Designing a minibinder against the copper chaperone PCu(A)C: a walk through its mutants

The site on this target poses a mixed chemical problem. Strands present methionines and histidines beside charged side chains of both signs, and the loops around them add small residues, a lysine and exposed backbone. A binder therefore has to cover greasy surface, answer charges and satisfy polar groups, all within one small footprint. The target is the copper chaperone PCu(A)C from Pseudomonadota, a family that helps deliver copper for the assembly of respiratory enzymes. Every structure and every binding outcome described here is computed by a model; none is measured.

Target sequence: MGNFLRLFGLLALGLAASSTFAGEAEIQVADPWVQAAPPSAKVLAAYLEIKNNGEKPQTLAEITSPVFGQVEIHRTTTRGNIARMEHLKELVIPPRSSVAIKPGGMHLMLMGGKNPLRAGDQVPMTLIFKNGEKIAISAAVRSMQEEDAGNSQHADHSKHQHH
Starting binder, a minibinder of 87 residues: MKTIFEKIFGVDLDELVKLPKKERLEVLNKLFKEKLGIEDISKKFGFNGGKPLSSKNASNEIDISKFTDNPDDKDQFNIEIYYLLKF

Folding the sequences together gives this model.
Amino acid sequence: MGNFLRLFGLLALGLAASSTFAGEAEIQVADPWVQAAPPSAKVLAAYLEIKNNGEKPQTLAEITSPVFGQVEIHRTTTRGNIARMEHLKELVIPPRSSVAIKPGGMHLMLMGGKNPLRAGDQVPMTLIFKNGEKIAISAAVRSMQEEDAGNSQHADHSKHQHH
Amino acid sequence: MKTIFEKIFGVDLDELVKLPKKERLEVLNKLFKEKLGIEDISKKFGFNGGKPLSSKNASNEIDISKFTDNPDDKDQFNIEIYYLLKF
């Protein structure tokens, strides 16, 4: 009696903890982020992963953001000796699989930004699927990676006043 | 702060985008030739009268390693070039 009840309770707690489990959320977006750039940059890159937990393919048709005029999905493809960036009008996420938008492959091009962004800012975006479903996300702006990591390792050496 | 593009070429992106596209492309070709030895930047990025161009193995990226060792700068540089060539 107790073991069955505890097992049931653990399942319920596990389900609640993992869901925000979204047995009903067939599409999940993971690790959305924007690469920071200086204010004069005309375009920013954004990256994310899209997981389709469903049994049917899902097609991403559009991405919008209230802080950019236009968002495009691009892929770098290689033919012969020339790399080519291609605008994807849509992106199919096969059933039971993921598609990654990562540096060096695909990227989101964020164009017509209304305000400069800084590391730590959040960029609201909406993914619009061909079936009319919409997923709101918030992408964190990440700093341009600085090589100052060694300086932060100088905690013992910061006895010398660094101005 | 300036973009890596602006640092390499010593130009102002805000002024460059104001040029009519034909003039901007001529300026870009000159900048790339003089600074990086690249003769036809539009063709290198797959722009030639709307026809797709191709390359093998993505090895034809523009090498800016003498200006930066940050891989994020390379991505930013490439998408900025794409924007300037397309729009």

In the starting model, helix 5 of the binder supplies much of the interface. Its Ile79, Tyr82 and Tyr83 cover target residues that include Val43, Met85, Met109 and Met111, while its Lys86 forms a salt bridge with the target's Glu72. Helices 1 and 2 approach the loop around the target's Ser40 and Lys42. Each mutant below is compared with the parent, meaning the best design so far.

1. Ile79Ser is a single substitution in helix 5 of the binder. The mutant is predicted to bind far more tightly than the starting design, and it becomes the parent. Ile79 lies against the target's Val43, Leu44, Ala45, His107 and Met109; Ser79 keeps only Val43 and Met109. Elsewhere, the binder's Glu80 gains a hydrogen bond to the backbone of Val43. A small polar side chain may suit this mixed surface better than a bulky greasy one, though the loss of contacts alone would not suggest so large a gain.

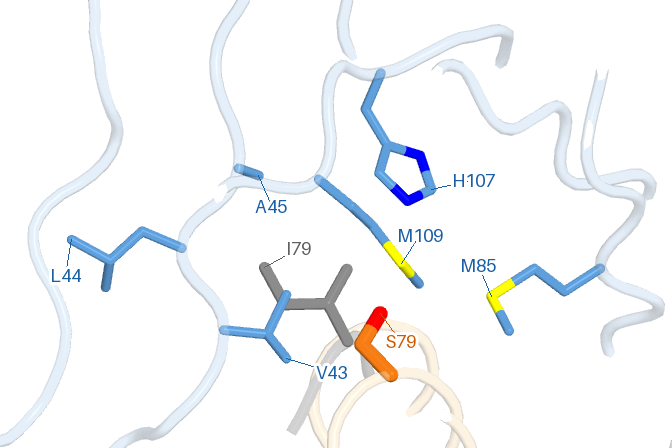
Ile79Ser, with the old side chain in gray, the new one in orange and target residues, including Val43, His107 and Met109, in blue. These views use one predicted model apiece and draw its polar contacts as dashes; the text counts only contacts that most of the models share.

2. Glu6Ser changes helix 1 of the binder. Predicted binding is far weaker, so the parent stays. In the parent, Glu6 hydrogen-bonds to the target's Ser40. With Ser6 the model no longer places this residue reliably against the target. Serine is shorter and uncharged, so it probably cannot replace what glutamate offers here.

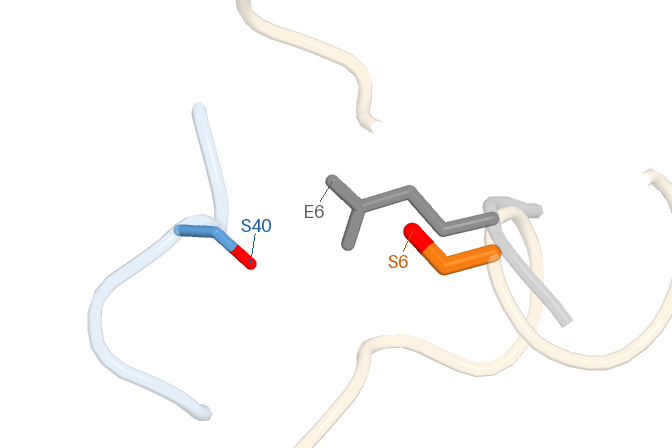
Glu6Ser beside the target's Ser40.

3. Glu6Asp + Glu61Trp + Tyr83Phe touches helix 1, a loop and helix 5. This mutant is predicted to bind far more weakly, and the parent is kept. Before the change, Glu6 hydrogen-bonds to the target's Ser40, Glu61 pairs its charge with Arg84 and also lies against Ile82, and Tyr83 covers Lys42, Val43, Met111 and Gly112. Afterwards none of the three has a dependable position. Aspartate keeps the charge of glutamate but is shorter, tryptophan gives up a charge that suits Arg84, and phenylalanine loses only a hydroxyl; the combined result cannot say which matters most.

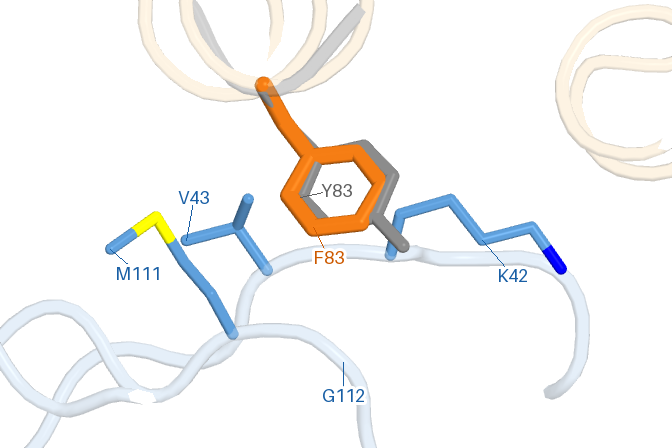
Tyr83Phe laid onto the earlier design's pose, near the target's Lys42, Val43, Met111 and Gly112.

4. Glu6Tyr + Leu13Ile + Glu61Asp again spans helix 1, helix 2 and the loop. Predicted binding is far weaker than the parent's, and nothing is carried forward. The parent's Glu6 bonds to the target's Ser40, Leu13 only grazes Ser40 and Lys42, and Glu61 forms its salt bridge with Arg84. The model gives no trustworthy placement for any of the replacements. Tyrosine removes a negative charge at position 6, which may contribute, but the three effects are not separated.

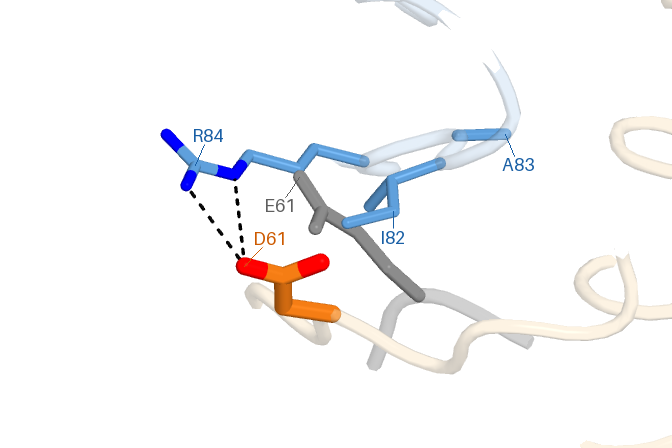
Glu61Asp near the target's Ile82, Ala83 and Arg84.

5. Val17Trp sits in helix 2 of the binder. The mutant is predicted to bind far more weakly; the parent remains. Val17 rests against the target's Lys42, and Trp17 finds no reliable place there. Tryptophan is much larger than valine, so crowding is a likely reason.

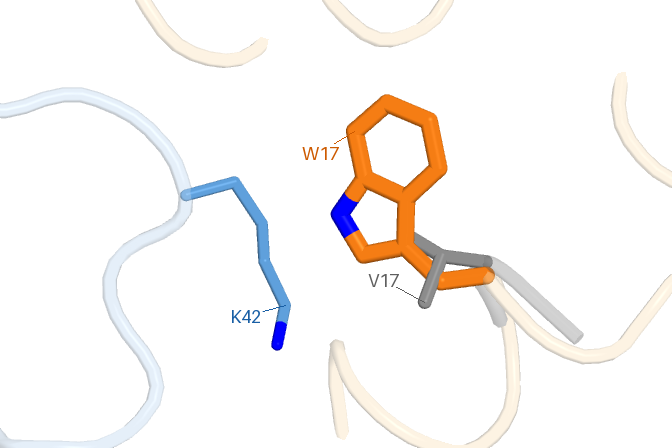
Val17Trp laid onto the earlier design's pose, beside the target's Lys42.

6. Tyr83Ala returns to helix 5, this time alone. Predicted binding is plainly weaker, and the parent is retained. Tyr83 spreads over the target's Lys42, Val43, Met111 and Gly112, whereas Ala83 reaches only Met111. The small methyl group probably leaves much of this surface uncovered.

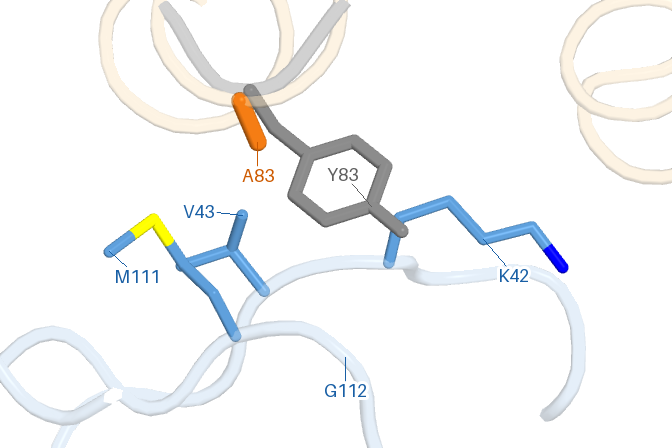
Tyr83Ala near the target's Lys42, Val43, Met111 and Gly112.

7. Asp14Gln is a substitution in helix 2. It leaves the mutant with far weaker predicted binding, and the parent stands. Asp14 forms a salt bridge with the target's Lys42. Gln14 is polar but neutral, and the model cannot settle it against the target. Losing the negative charge opposite a lysine is the likely cost.

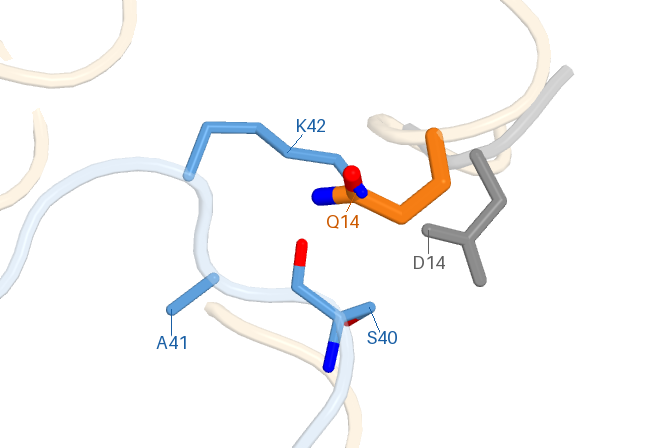
Asp14Gln laid onto the earlier design's pose, near the target's Ser40, Ala41 and Lys42.

8. Phe87Leu alters the last residue of the binder, in its C-terminal loop. The mutant is predicted to bind far more weakly than the parent, which is kept. Phe87 lies over the target's Gln70 and Met111; Leu87 has no dependable position. Both side chains are hydrophobic, so the aromatic ring itself may be what this spot favors.

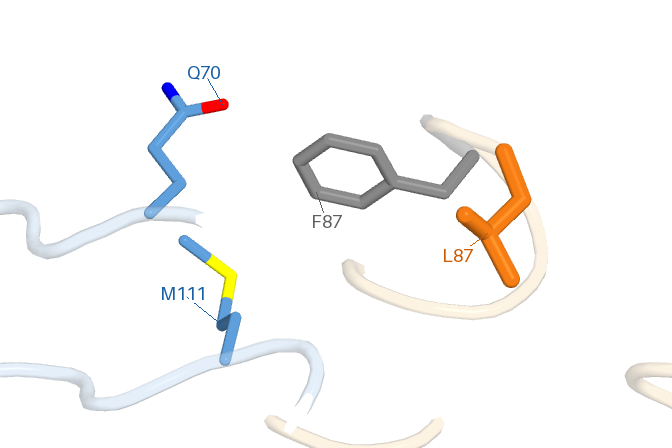
Phe87Leu laid onto the earlier design's pose, with the target's Gln70 and Met111.

9. Leu13Ala + Asp72Thr + Gln76Asn combines one change in helix 2 with two in helix 5. Predicted binding falls far below the parent's, and the parent does not change. The original contacts are all marginal: Leu13 with the target's Ser40 and Lys42, Asp72 with Gln35, and Gln76 with Ala37, Pro38 and Ala41. None of the new side chains is placed with confidence. Such light contacts do not explain so large a loss, and the blame cannot be assigned.

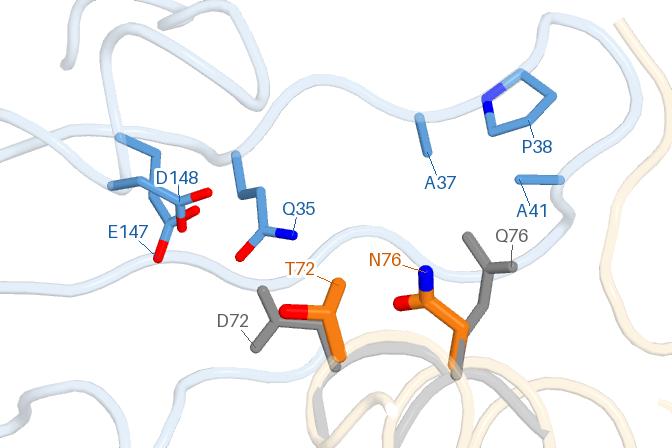
Gln76Asn and Asp72Thr laid onto the earlier design's pose, with target residues including Gln35, Pro38 and Ala41.

10. Glu80Asp shortens a side chain in helix 5. The mutant is predicted to bind far more weakly, so the parent stays in place. Glu80 lies along the target's Ala41 and Lys42 and hydrogen-bonds to the backbone of Lys42 and Val43. Asp80 keeps only the bond to the backbone of Lys42, and the whole binder shifts. Since the charge is unchanged, the shorter reach is the likely problem.

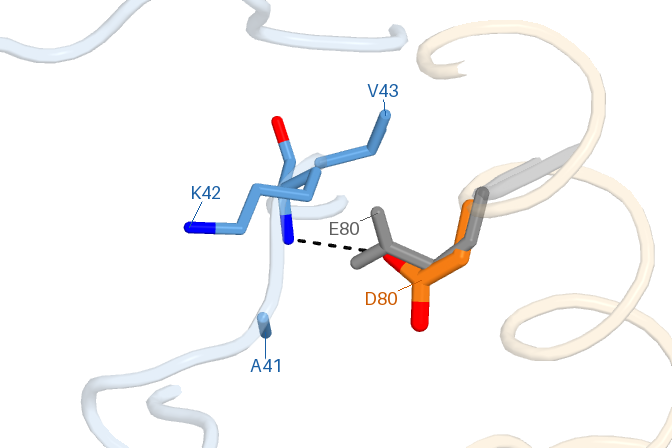
Glu80Asp near the target's Ala41, Lys42 and Val43.

11. Asp63Lys + Asp75Glu + Glu80Asp joins a loop change to two in helix 5. Predicted binding is again far weaker, and the parent survives. Asp63 has no steady target contact to lose, Asp75 only brushes the target's Thr76, and Glu80 holds Ala41, Lys42 and Val43 as before. All three replacements lack a reliable pose. Glu80Asp alone already gives a large predicted loss, so it may account for much of this one; the other two remain unjudged.

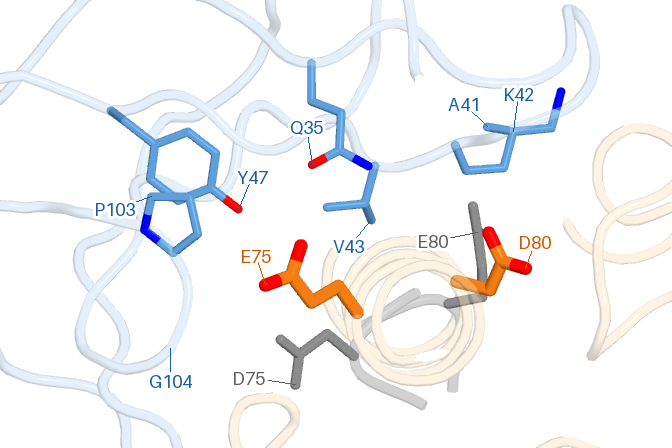
Glu80Asp and Asp75Glu laid onto the earlier design's pose, with target residues including Lys42, Val43 and Gly104.

12. Lys86Leu lies near the end of helix 5. This substitution makes predicted binding far weaker, and the parent is unchanged. Lys86 forms a salt bridge with the target's Glu72, while Leu86 is not placed convincingly. Leucine cannot answer a negative charge, which probably leaves Glu72 without its partner.

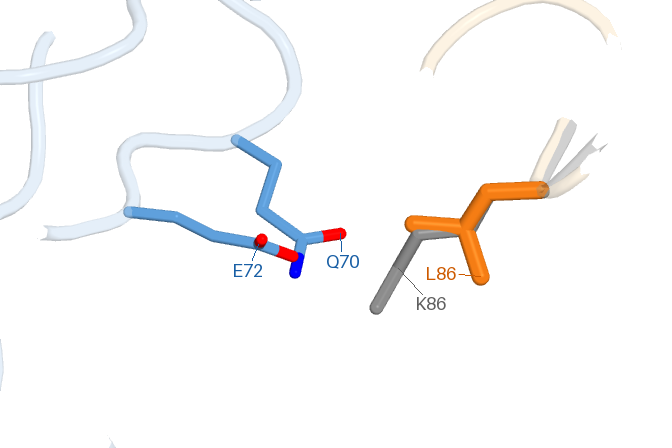
Lys86Leu laid onto the earlier design's pose, with the target's Gln70 and Glu72.

13. Asn78Leu is another single change in helix 5. The mutant is predicted to bind more tightly by a plain margin, and it becomes the new parent. Asn78 hardly meets the target's Met85, whereas Leu78 covers Ala83, Arg84 and Met85. Nearby, the binder's Ile62 gains a backbone-to-backbone hydrogen bond with Ala83, Asp63 now rests on Asn81 and Lys74 on Ala83, though Asn60 loses its hydrogen bond to the backbone of Met85. A larger hydrophobic side chain probably suits this surface better than a small polar one.

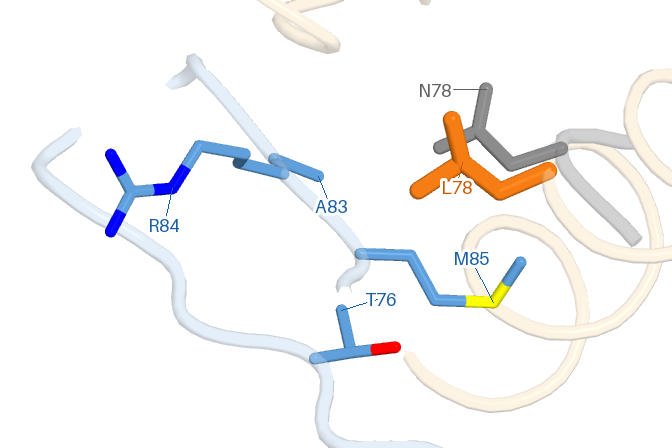
Asn78Leu near the target's Thr76, Ala83, Arg84 and Met85.

14. Glu80Ile revisits helix 5, now in the new parent. Predicted binding is far weaker, and the substitution is dropped. Glu80 has its packing on the target's Ala41 and Lys42 and its hydrogen bonds to the backbone of Lys42 and Val43; Ile80 merely grazes Ala41. The binder's Leu13 gains contact with Ser40, evidently without making up the difference. Isoleucine cannot form those side-chain hydrogen bonds, a likely reason for the loss.

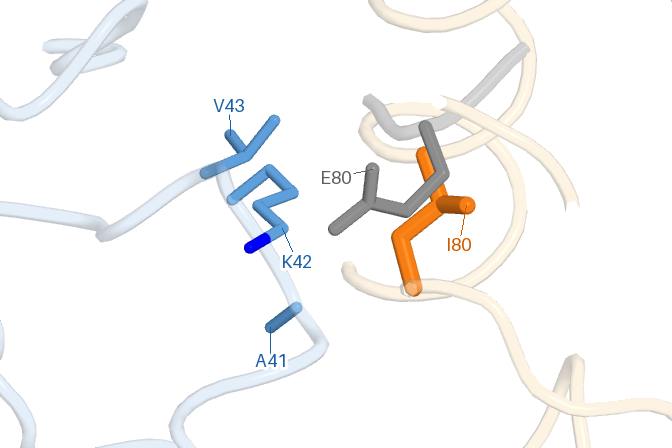
Glu80Ile near the target's Ala41, Lys42 and Val43.

15. Ile64Phe lies in a loop of the binder. Predicted binding is essentially unchanged, and the parent is kept. Ile64 has no steady contact, while Phe64 rests on the target's Ala83 and its backbone hydrogen-bonds to that of Asn81. The binder's Asn60 regains its bond to the backbone of Met85, and Asp69 and Lys74 bond to Asn81, but Asp63 and Ser65 lose their packing on Asn81. These gains look favorable, yet the contacts do not explain why they bring no predicted benefit.

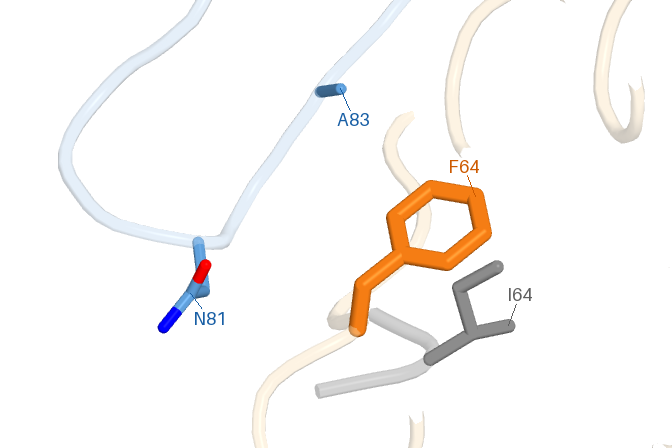
Ile64Phe near the target's Asn81 and Ala83.

16. Met1Asp + Lys74Glu + Phe87Asn changes both ends of the binder and helix 5. The mutant is predicted to bind more weakly, a plain loss, and the parent remains. Met1 drops from firm contact with the target's Pro38 to a light touch as Asp1, and Asn87 loses the hold that Phe87 has on Met111. Lys74 trades its packing on Ala83 for a hydrogen bond from Glu74 to Thr78. Two polar side chains replacing hydrophobic ones may explain the drop, but the three changes are not separated.

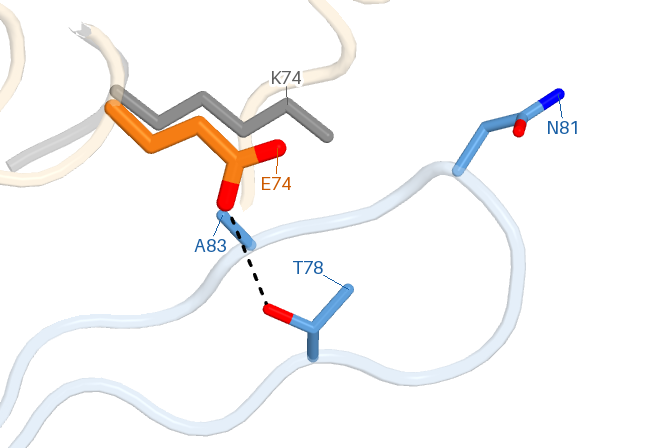
Lys74Glu near the target's Thr78, Asn81 and Ala83.

17. Asp63Tyr + Gln76Leu + Tyr83Asp affects a loop and helix 5. Predicted binding is far weaker, leaving the parent as it is. Tyr63 loses the contact that Asp63 makes with the target's Asn81. Leu76 gains packing on Met109, and Asp83 keeps Val43 and bonds to the backbone of Gly112 but gives up Lys42 and Met111. The binder shifts, and Leu78 loses Ala83. Replacing an aromatic ring with a small charged group may hurt, though no single change can be held responsible.

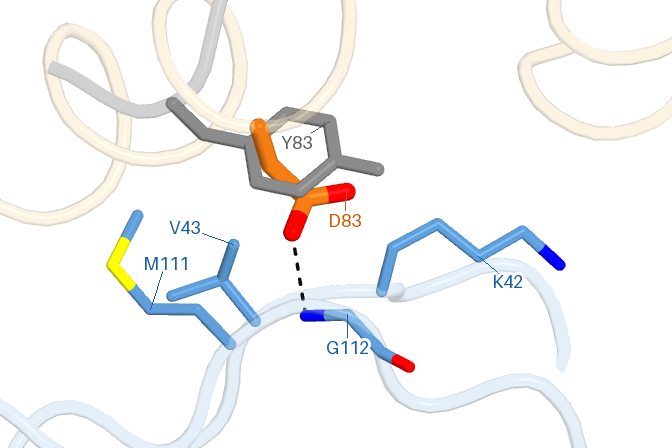
Tyr83Asp near the target's Lys42, Val43, Met111 and Gly112.

18. Ala58Thr + Ile64Phe + Asp75Thr combines two loop changes with one in helix 5. The mutant is predicted to bind more tightly, again by a plain margin, and it replaces the parent. Position 58 has no steady target contact before or after. Phe64 brings the same contacts with Asn81 and Ala83 as it does alone, where predicted binding does not change. Asp75 and Thr75 both hydrogen-bond to the target's Thr76, but Thr75 rests on His107 instead of on Thr76. Removing a negative charge may help at position 75, yet the gain could also come from Ala58Thr or from the combination.

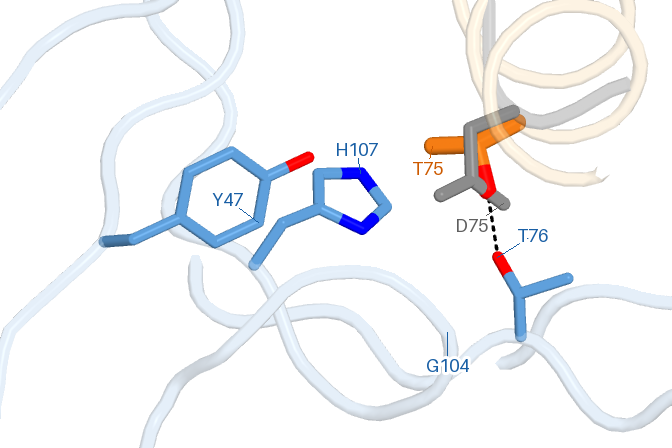
Asp75Thr near the target's Tyr47, Thr76, Gly104 and His107.

This last mutant is the overall best, and it is predicted to bind far more tightly than the starting design. It carries Ala58Thr, Ile64Phe, Asp75Thr, Asn78Leu and Ile79Ser.

Final binder: MKTIFEKIFGVDLDELVKLPKKERLEVLNKLFKEKLGIEDISKKFGFNGGKPLSSKNTSNEIDFSKFTDNPDDKTQFLSEIYYLLKF

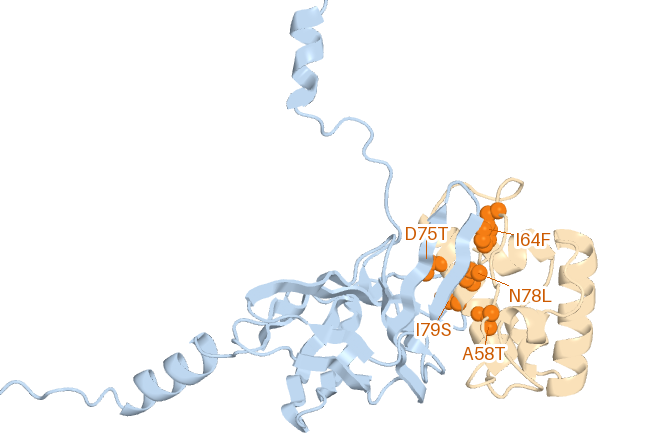
The whole final complex, with the target in pale blue, the binder in pale orange and the side chains that differ from the start as orange spheres.

What this target wants from a binder, as far as the predictions go, is charge in a few exact places and well-chosen hydrophobic cover between them. Around the target's Lys42 they favor acidic side chains: aspartate at position 14, and glutamate at position 80, where both the shorter aspartate and the uncharged isoleucine fare far worse. Glutamate is also favored at position 6, opposite Ser40, with serine the only replacement tested alone. A lysine at position 86 suits Glu72, and a compact valine at position 17 suits the side of Lys42 better than tryptophan does.

For hydrophobic cover, the predictions favor leucine at position 78, over Ala83, Arg84 and Met85, and aromatic residues at positions 83 and 87, near Met111. Alanine at 83 and leucine at 87 are each weaker alone; the other replacements there were tried only in combinations. More grease is not always better, since serine is strongly preferred to isoleucine at position 79, where the final model also shows it hydrogen-bonding to His107.

Some positions stay open. Phenylalanine at 64 is tolerated but shows no benefit alone, and threonine at 58 or 75 is promising without being proven separately. Changes at 1, 13, 61, 63, 72, 74 and 76 were never isolated, so they support no firm rule. The predictions advise against shortening or neutralizing the charged contacts, crowding Lys42, and stripping the aromatic cover near Met111.